The target is a DUF1311 domain-containing protein from Synechococcus sp. HK01-R.

Target sequence: MRQLLIVGALALVPQPAAAQPARIQCPGATTPQMRYCAAKSWEQSDAQLRQKVGKRLMEQWHEATKALCSYAYAPYKDGTIYPQMVVGCDDRLNRALLKEFRRRASP

Starting binder, a 68-residue miniprotein: DEQRKKLRKAYAAFKEMLAMLDRMEKKLEAAADDDDDDDDDDVDDMLKAIKIMKRVIKKFIKIIEKLL

Here is the predicted structure of the unmutated complex.
């Protein structure tokens, strides 16, 4: 089962990044650079979160956060930076949840 | 109107997730009471994760309700 399609679709050239800007400095200055940087950050937060919540809950989390982020950035849907806006939104939601895991719930 | 439809979709997804987390929590709490075995460490870890997720998800639901 390859639910990595979400991540794989953002990283079209995962293996041989040949002739690619091997050292993209994030957050990037051009649209392709910004899109790459957002995807890499999301991949990191996604991997960390999967370790804490497991696959089933992670799938539900992705569905919910994608829906919310698509709503939040809908006015920019036709803009060239829309994809990285949504991925950035997903990443920030992941990290908000991760932050709560580190903080430990305390009254 | 199209944006409101997306917001309702997000709201439904978070509400469904919260309901699933509630059911999982109840099942795990019942299992934790069943045995005095060390299996409880894994159950406790899962319960902690569920409670954290519920707290965060409840906050998002409140935010969405203000926007609806």

Every structure and binding effect described here is a computational prediction, with no measurement behind it.

We begin with L7F+A49S, which is expected to reduce affinity. In the starting design, our baseline for now, Leu7 on the binder's first helix rests against target Tyr71, and Ala49 on its second helix against target Phe101. One mutation adds bulk and the other polarity. The variant cannot be placed reliably on the target, so we cannot tell which does the harm.

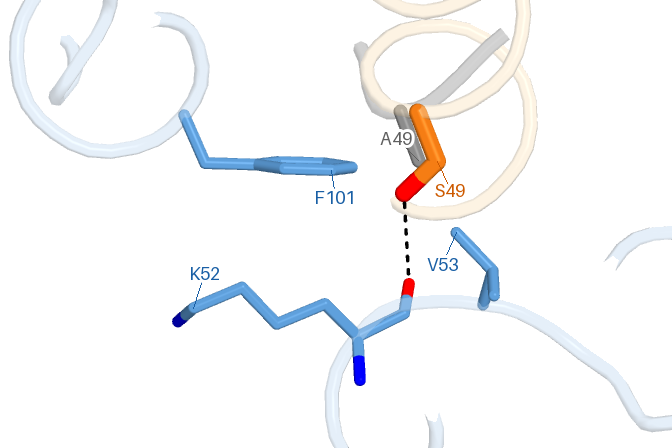
A49S beside target Lys52, Val53 and Phe101, with the old side chain in gray, the new one in orange and the target's residues in blue. Only one of the repeated predictions is pictured each time, with dashes for its possible hydrogen bonds; the text counts only contacts that most of the models share.

The next step is F14I, and the predicted effect is negative. Binder Phe14 lies over target Ala64 and Leu68, and with isoleucine there the model finds no convincing arrangement. Both side chains are hydrophobic, so the likely issue is shape: a shorter, branched group may not cover what a flat ring does.

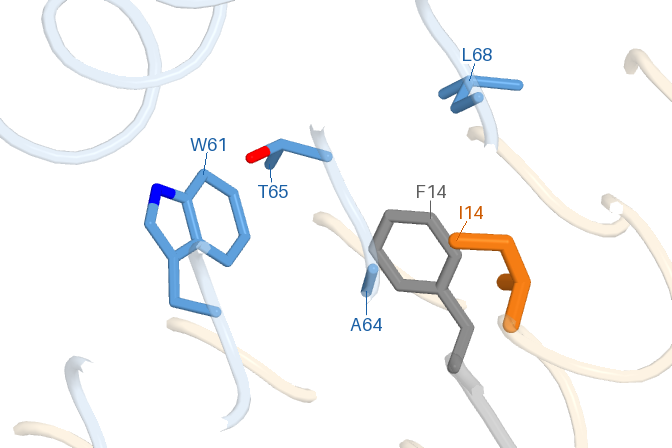
F14I with target Trp61, Ala64, Thr65 and Leu68.

With L7M, the modelled interface deteriorates. The binder's leucine touches target Tyr71, whereas the methionine variant has no dependable placement. Perhaps compact leucine sits against that ring better than a flexible chain does. Our baseline is still the starting design.

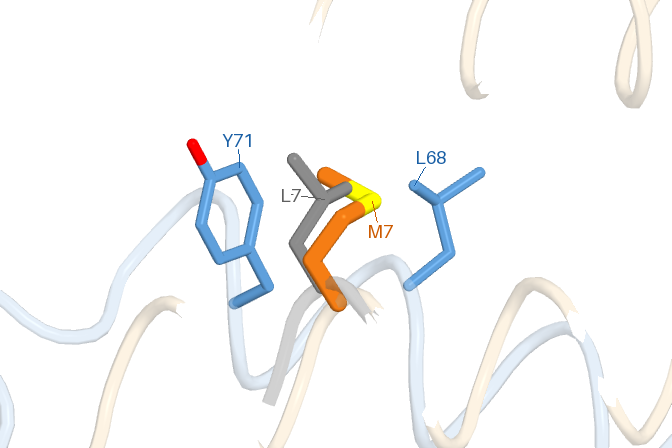
L7M near target Leu68 and Tyr71.

Moving to the second helix, I52L+V56E is predicted to be damaging. Binder Ile52 meets target Glu100 and Phe101, while binder Val56 meets target Leu97 and Glu100. A glutamate at 56 would put negative charge beside both a hydrophobic residue and another acid. That is a plausible cause, but the variant's position is uncertain and the two mutations are not separated.

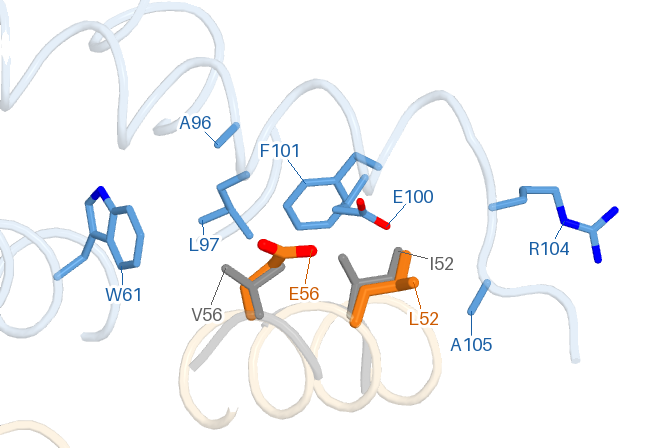
I52L+V56E laid onto the earlier design's pose, among target residues including Trp61, Leu97, Glu100 and Phe101.

Now take R55M+I57V, which is expected to enhance affinity. Binder Arg55 has no consistent partner, but Met55 lies along target Glu100 and Arg104. Long charged side chains have hydrocarbon stems, and methionine may use these without bringing a positive charge near that arginine. At binder position 57, valine gives up isoleucine's faint contact with target Trp61. Elsewhere, binder Val56 gains Trp61 and binder Met17 loses target Leu57. The credit belongs to the pair, which becomes the baseline.

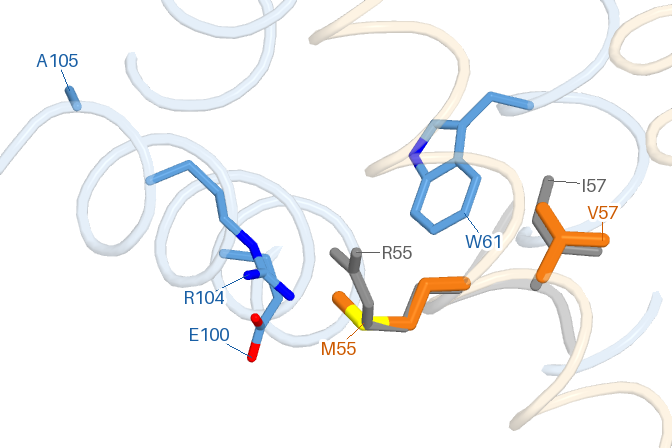
R55M+I57V with target Trp61, Glu100, Arg104 and Ala105.

For A13N+F14Y, the predicted effect is strongly negative. Binder Ala13 sits against target Ala64 and makes a backbone hydrogen bond to target Gln60, while binder Phe14 covers target Ala64 and Leu68. Both replacements add size and polarity, which may be hard to accommodate where the helices lie close. No credible complex emerges to show which matters more.

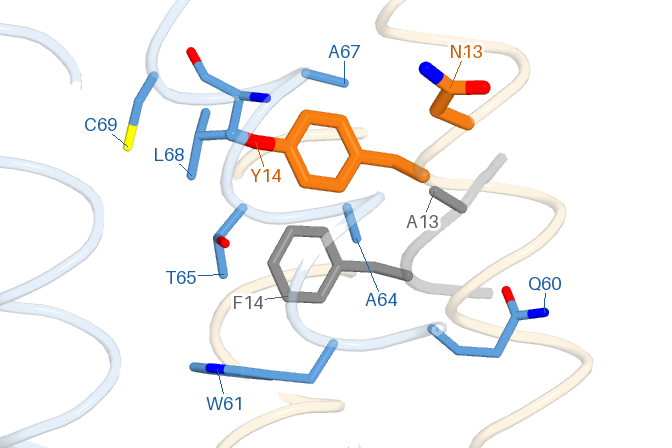
A13N+F14Y and nearby target residues, including Gln60, Trp61, Ala64 and Leu68.

E16Q is predicted to be tolerated, with essentially no change. Binder Glu16 only grazes target Gln60, and glutamine grazes both Gln60 and target Glu63. Such light contact suggests that the charge matters little here, and we keep the glutamate.

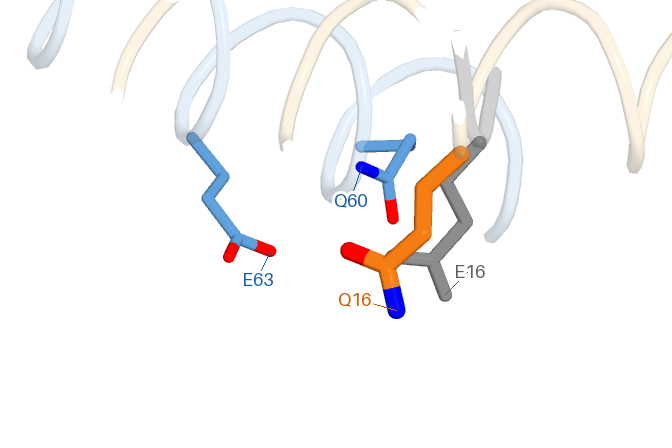
E16Q next to target Gln60 and Glu63.

When we try Q3K+M55L, the modelled interface deteriorates. Binder Gln3 skims target Tyr71, Ala74 and Pro75, and binder Met55 lies against target Glu100 and Arg104. Lysine adds a charge near a largely nonpolar patch, and leucine has less reach than methionine. Either could matter, but the variant's placement is too uncertain to say.

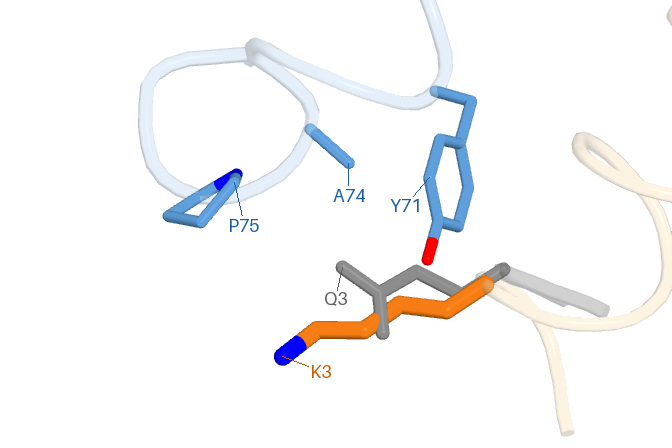
Q3K beside target Tyr71, Ala74 and Pro75.

The following step, M17L, is predicted to be advantageous. Binder residue 17 touches target Gln60 and Trp61 both before and after. Around it, binder Met20 picks up target Arg56, and binder Val56 loses Trp61. These contacts do not clearly explain the gain, though the less flexible leucine may fill the same space at a smaller cost in lost motion. Leu17 joins the baseline.

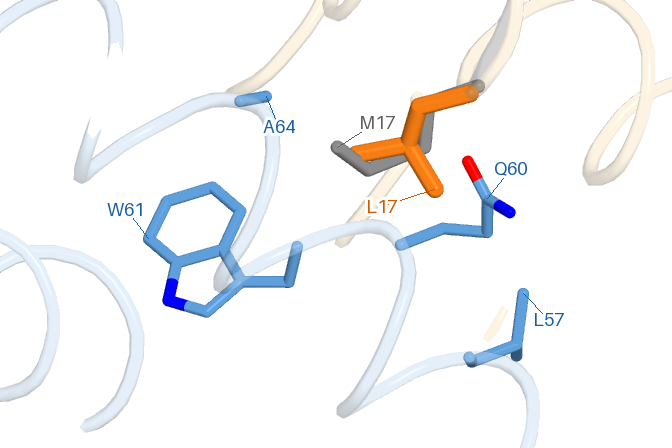
M17L with target Leu57, Gln60, Trp61 and Ala64.

Q3M has a neutral predicted effect. Methionine settles against target Tyr71, Ala74 and Pro75, which the binder's glutamine only brushes. Closer contact at this end of the helix brings no clear benefit, so Gln3 stays.

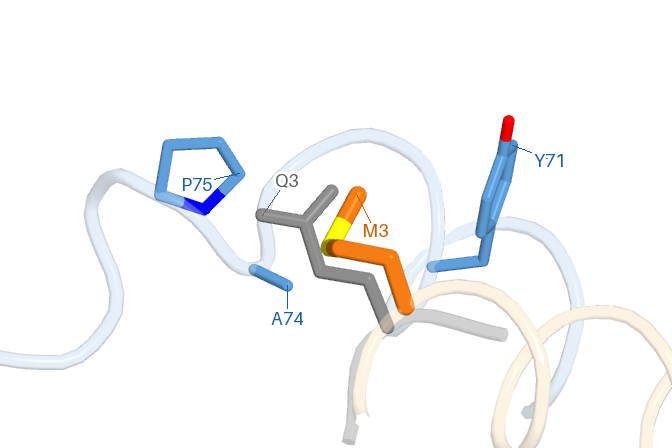
Q3M near target Tyr71, Ala74 and Pro75.

A10Y is expected to reduce affinity sharply. Binder Ala10 nestles against target Ala67 and Leu68, and the tyrosine variant has no trustworthy bound arrangement. An alanine that already touches the opposing helix probably has little room to grow.

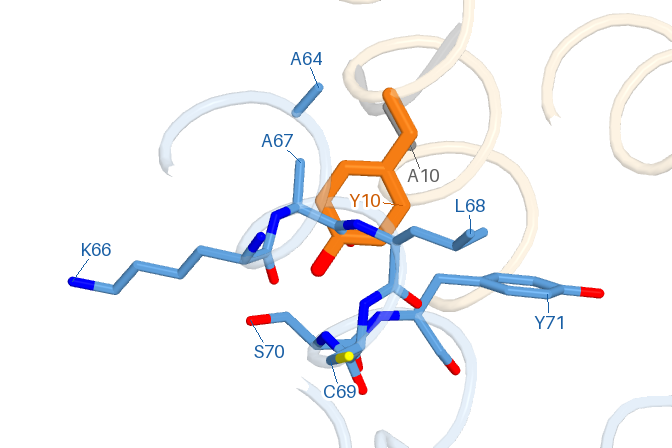
A10Y laid onto the earlier design's pose, among target residues including Ala67, Leu68 and Tyr71.

At the same position, A10F is predicted to be severely damaging. Again the alanine's fit against target Ala67 and Leu68 gives way to an uncertain complex. Phenylalanine lacks tyrosine's hydroxyl, so the two results together point to the bulk of the ring as the problem.

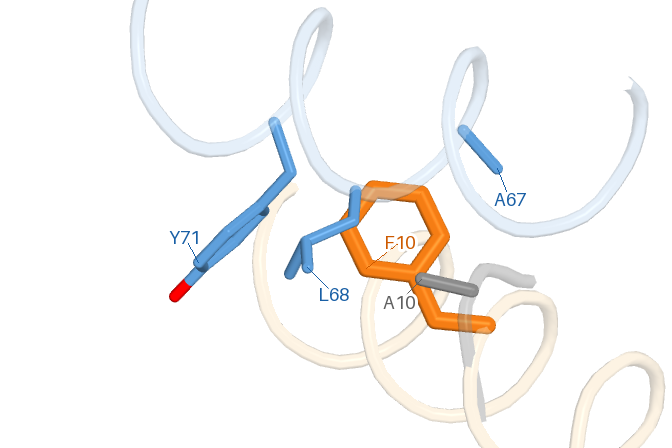
A10F with target Ala67, Leu68 and Tyr71.

With L67H, the modelled interface is about as good as before. Binder Leu67, near the end of the second helix, makes only a glancing contact with target Tyr71, and histidine makes no lasting one. The position seems to contribute little in this baseline, which keeps its leucine.

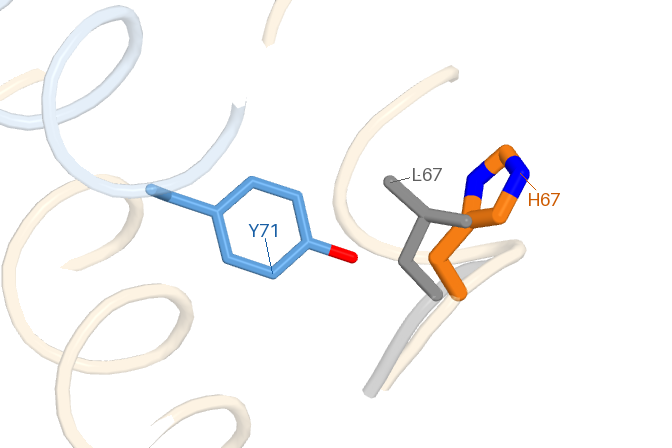
L67H beside target Tyr71.

Next comes I52G, and its predicted effect is negative. Binder Ile52 leans on target Glu100, Phe101 and Arg104, whereas glycine is left with faint contacts to these and to target Leu97. Binder Met55 also loses Arg104. The isoleucine side chain appears to fill useful space, and glycine's flexibility may loosen the helix as well.

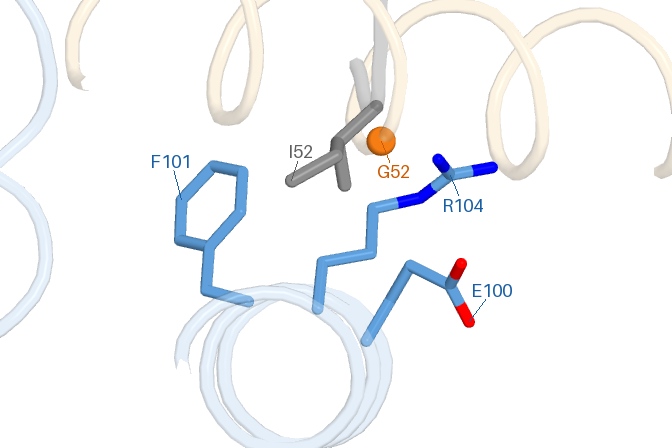
I52G with target Glu100, Phe101 and Arg104.

Under F14V+L67K, the modelled interface deteriorates badly. Binder Phe14 spans target Ala64, Thr65 and Leu68, while binder Leu67 hardly reaches target Tyr71. The variant cannot be positioned with any certainty. Earlier steps make the lost ring the likelier cause, since isoleucine at 14 is unfavorable and histidine at 67 is neutral, but neither present mutation is tested alone.

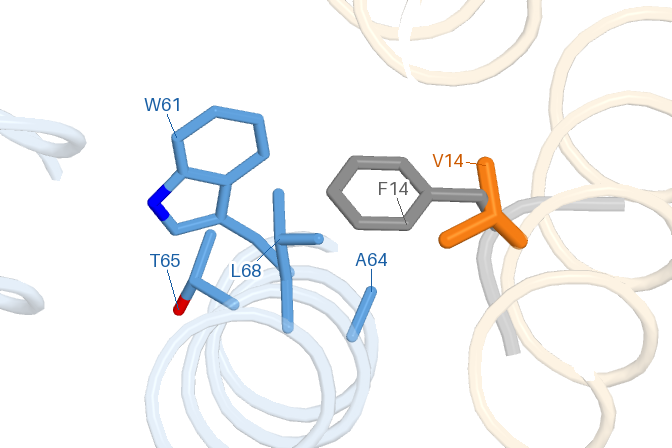
F14V laid onto the earlier design's pose, with target Trp61, Ala64, Thr65 and Leu68.

F14W+M53V is expected to reduce affinity. Binder Trp14 retains phenylalanine's partners, adds target Trp61 and forms a hydrogen bond to the backbone of target Ala64. Meanwhile, shortening binder Met53 to valine loses target Val53 and Trp61, keeps Leu57 and Leu97, and adds Phe101. Binder Met24 also loses target Leu57. The methionine's reach may be missed, or the larger ring may shift the helices. Either way, a new hydrogen bond does not guarantee a better design.

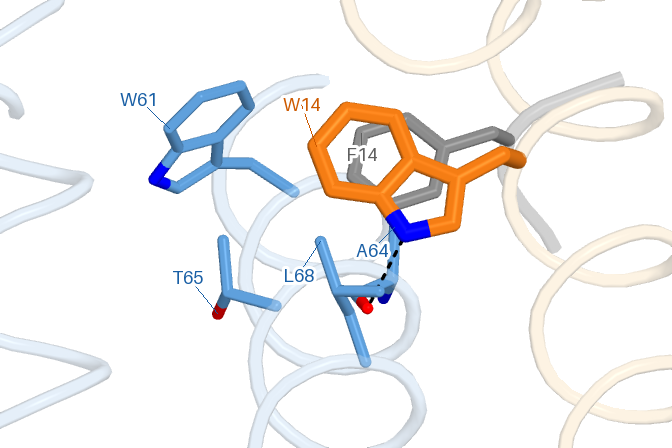
F14W with target Trp61, Ala64, Thr65 and Leu68.

For K6L, the predicted effect is positive. Binder Lys6 touches target Tyr71 and Ala74, while leucine touches Ser70 and Tyr71. Further contacts appear between binder Lys9 and target Ala67, binder Phe14 and target Trp61, and binder Leu67 and target Tyr71. Leucine plausibly suits the tyrosine ring better, and it removes a positive charge that lies near target Lys77 in the starting design. We carry it into the baseline.

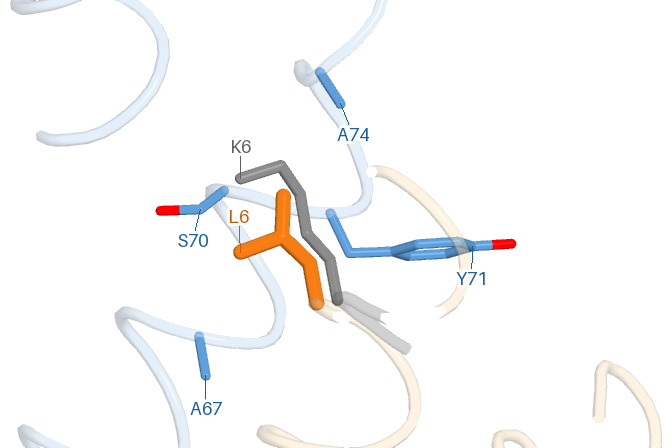
K6L near target Ala67, Ser70, Tyr71 and Ala74.

L21Y+I52W is predicted to be highly damaging. Binder Leu21 rests on target Leu57, and binder Ile52 fits against target Glu100, Phe101 and Arg104. Large rings at these already occupied sites may crowd the interface, but without a reliable model of the complex we cannot blame either one.

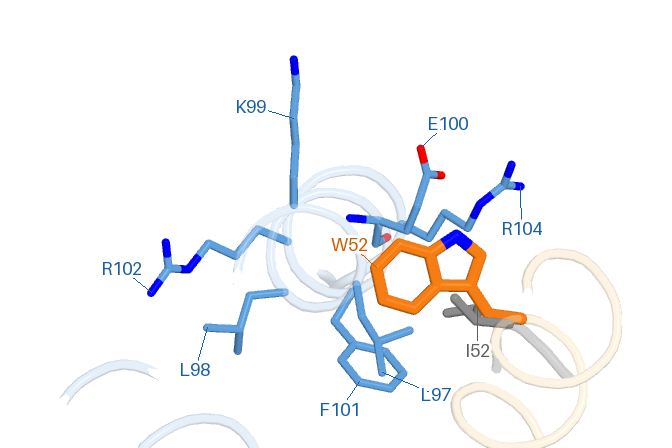
I52W laid onto the earlier design's pose, among target residues including Leu97, Glu100, Phe101 and Arg104.

A49N is expected to enhance affinity. Asparagine preserves the contact that binder Ala49 has with target Phe101 and adds a hydrogen bond to the backbone of target Lys52. This suggests that a polar group is welcome here if it can reach a partner. The serine tried earlier is shorter, but it comes with L7F, so its own effect is unknown. Asn49 enters the baseline.

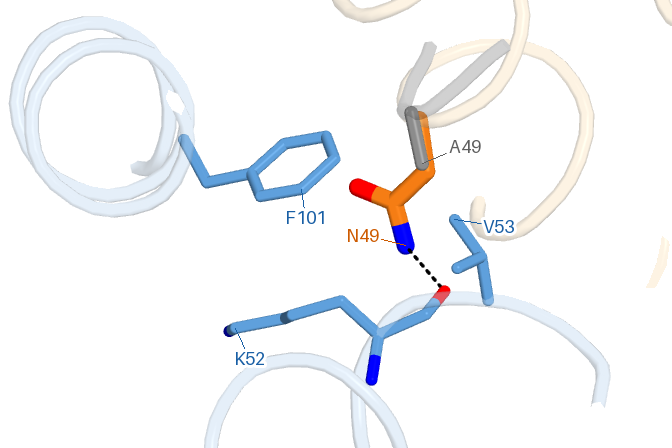
A49N with target Lys52, Val53 and Phe101.

That gives us the best design of the run, K6L+M17L+A49N+R55M+I57V. Its predicted binding is far better than that of the start, and its interface is modelled with confidence.

Final binder sequence: DEQRKLLRKAYAAFKELLAMLDRMEKKLEAAADDDDDDDDDDVDDMLKNIKIMKMVVKKFIKIIEKLL

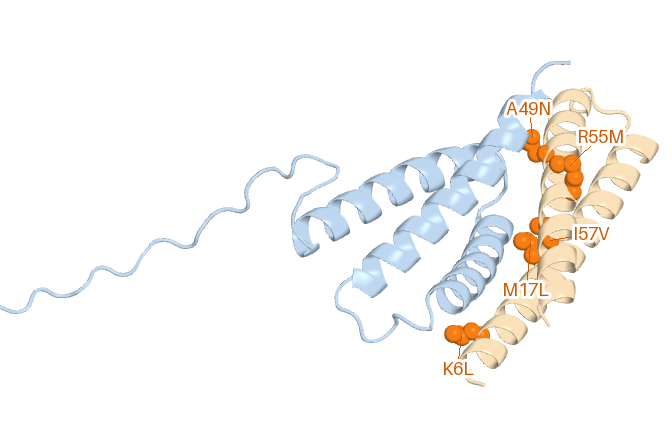
The whole final complex, with the target in pale blue, the binder in pale orange and the side chains that differ from the start as orange spheres.

So what does this target want? The predictions favor two helices presenting a mostly hydrophobic face, with each side chain sized to its site. On the binder's first helix, that means leucines at 6 and 7 against target Tyr71, and a small residue at 10 against target Ala67 and Leu68. Alanine is also the safe choice at 13. Phe14 spans the target from Trp61 to Leu68, and every variant replacing it fares worse. Leucine is preferred at 17, by target Gln60 and Trp61, while binder Met20, Leu21 and Met24 gather around target Leu57.

On the second helix, the predictions favor asparagine at 49, bonded to the backbone of target Lys52, and a medium-sized hydrophobic residue such as isoleucine at 52, against target Phe101. Binder Met53, Val56 and Phe60 cover the nonpolar surface around target Trp61 and Leu97, and binder Ile64 meets target Leu68. Methionine at 55 reaches target Arg104, though its benefit is seen only together with valine at 57. Binder positions 3, 16 and 67 each accept a substitution with little predicted change.

The predictions argue against aromatic rings at binder position 10, methionine at 7, small branched residues at 14 and glycine at 52. Less certainly, because the evidence comes from paired mutations, they also argue against an acid at 56 and large rings at 21 and 52.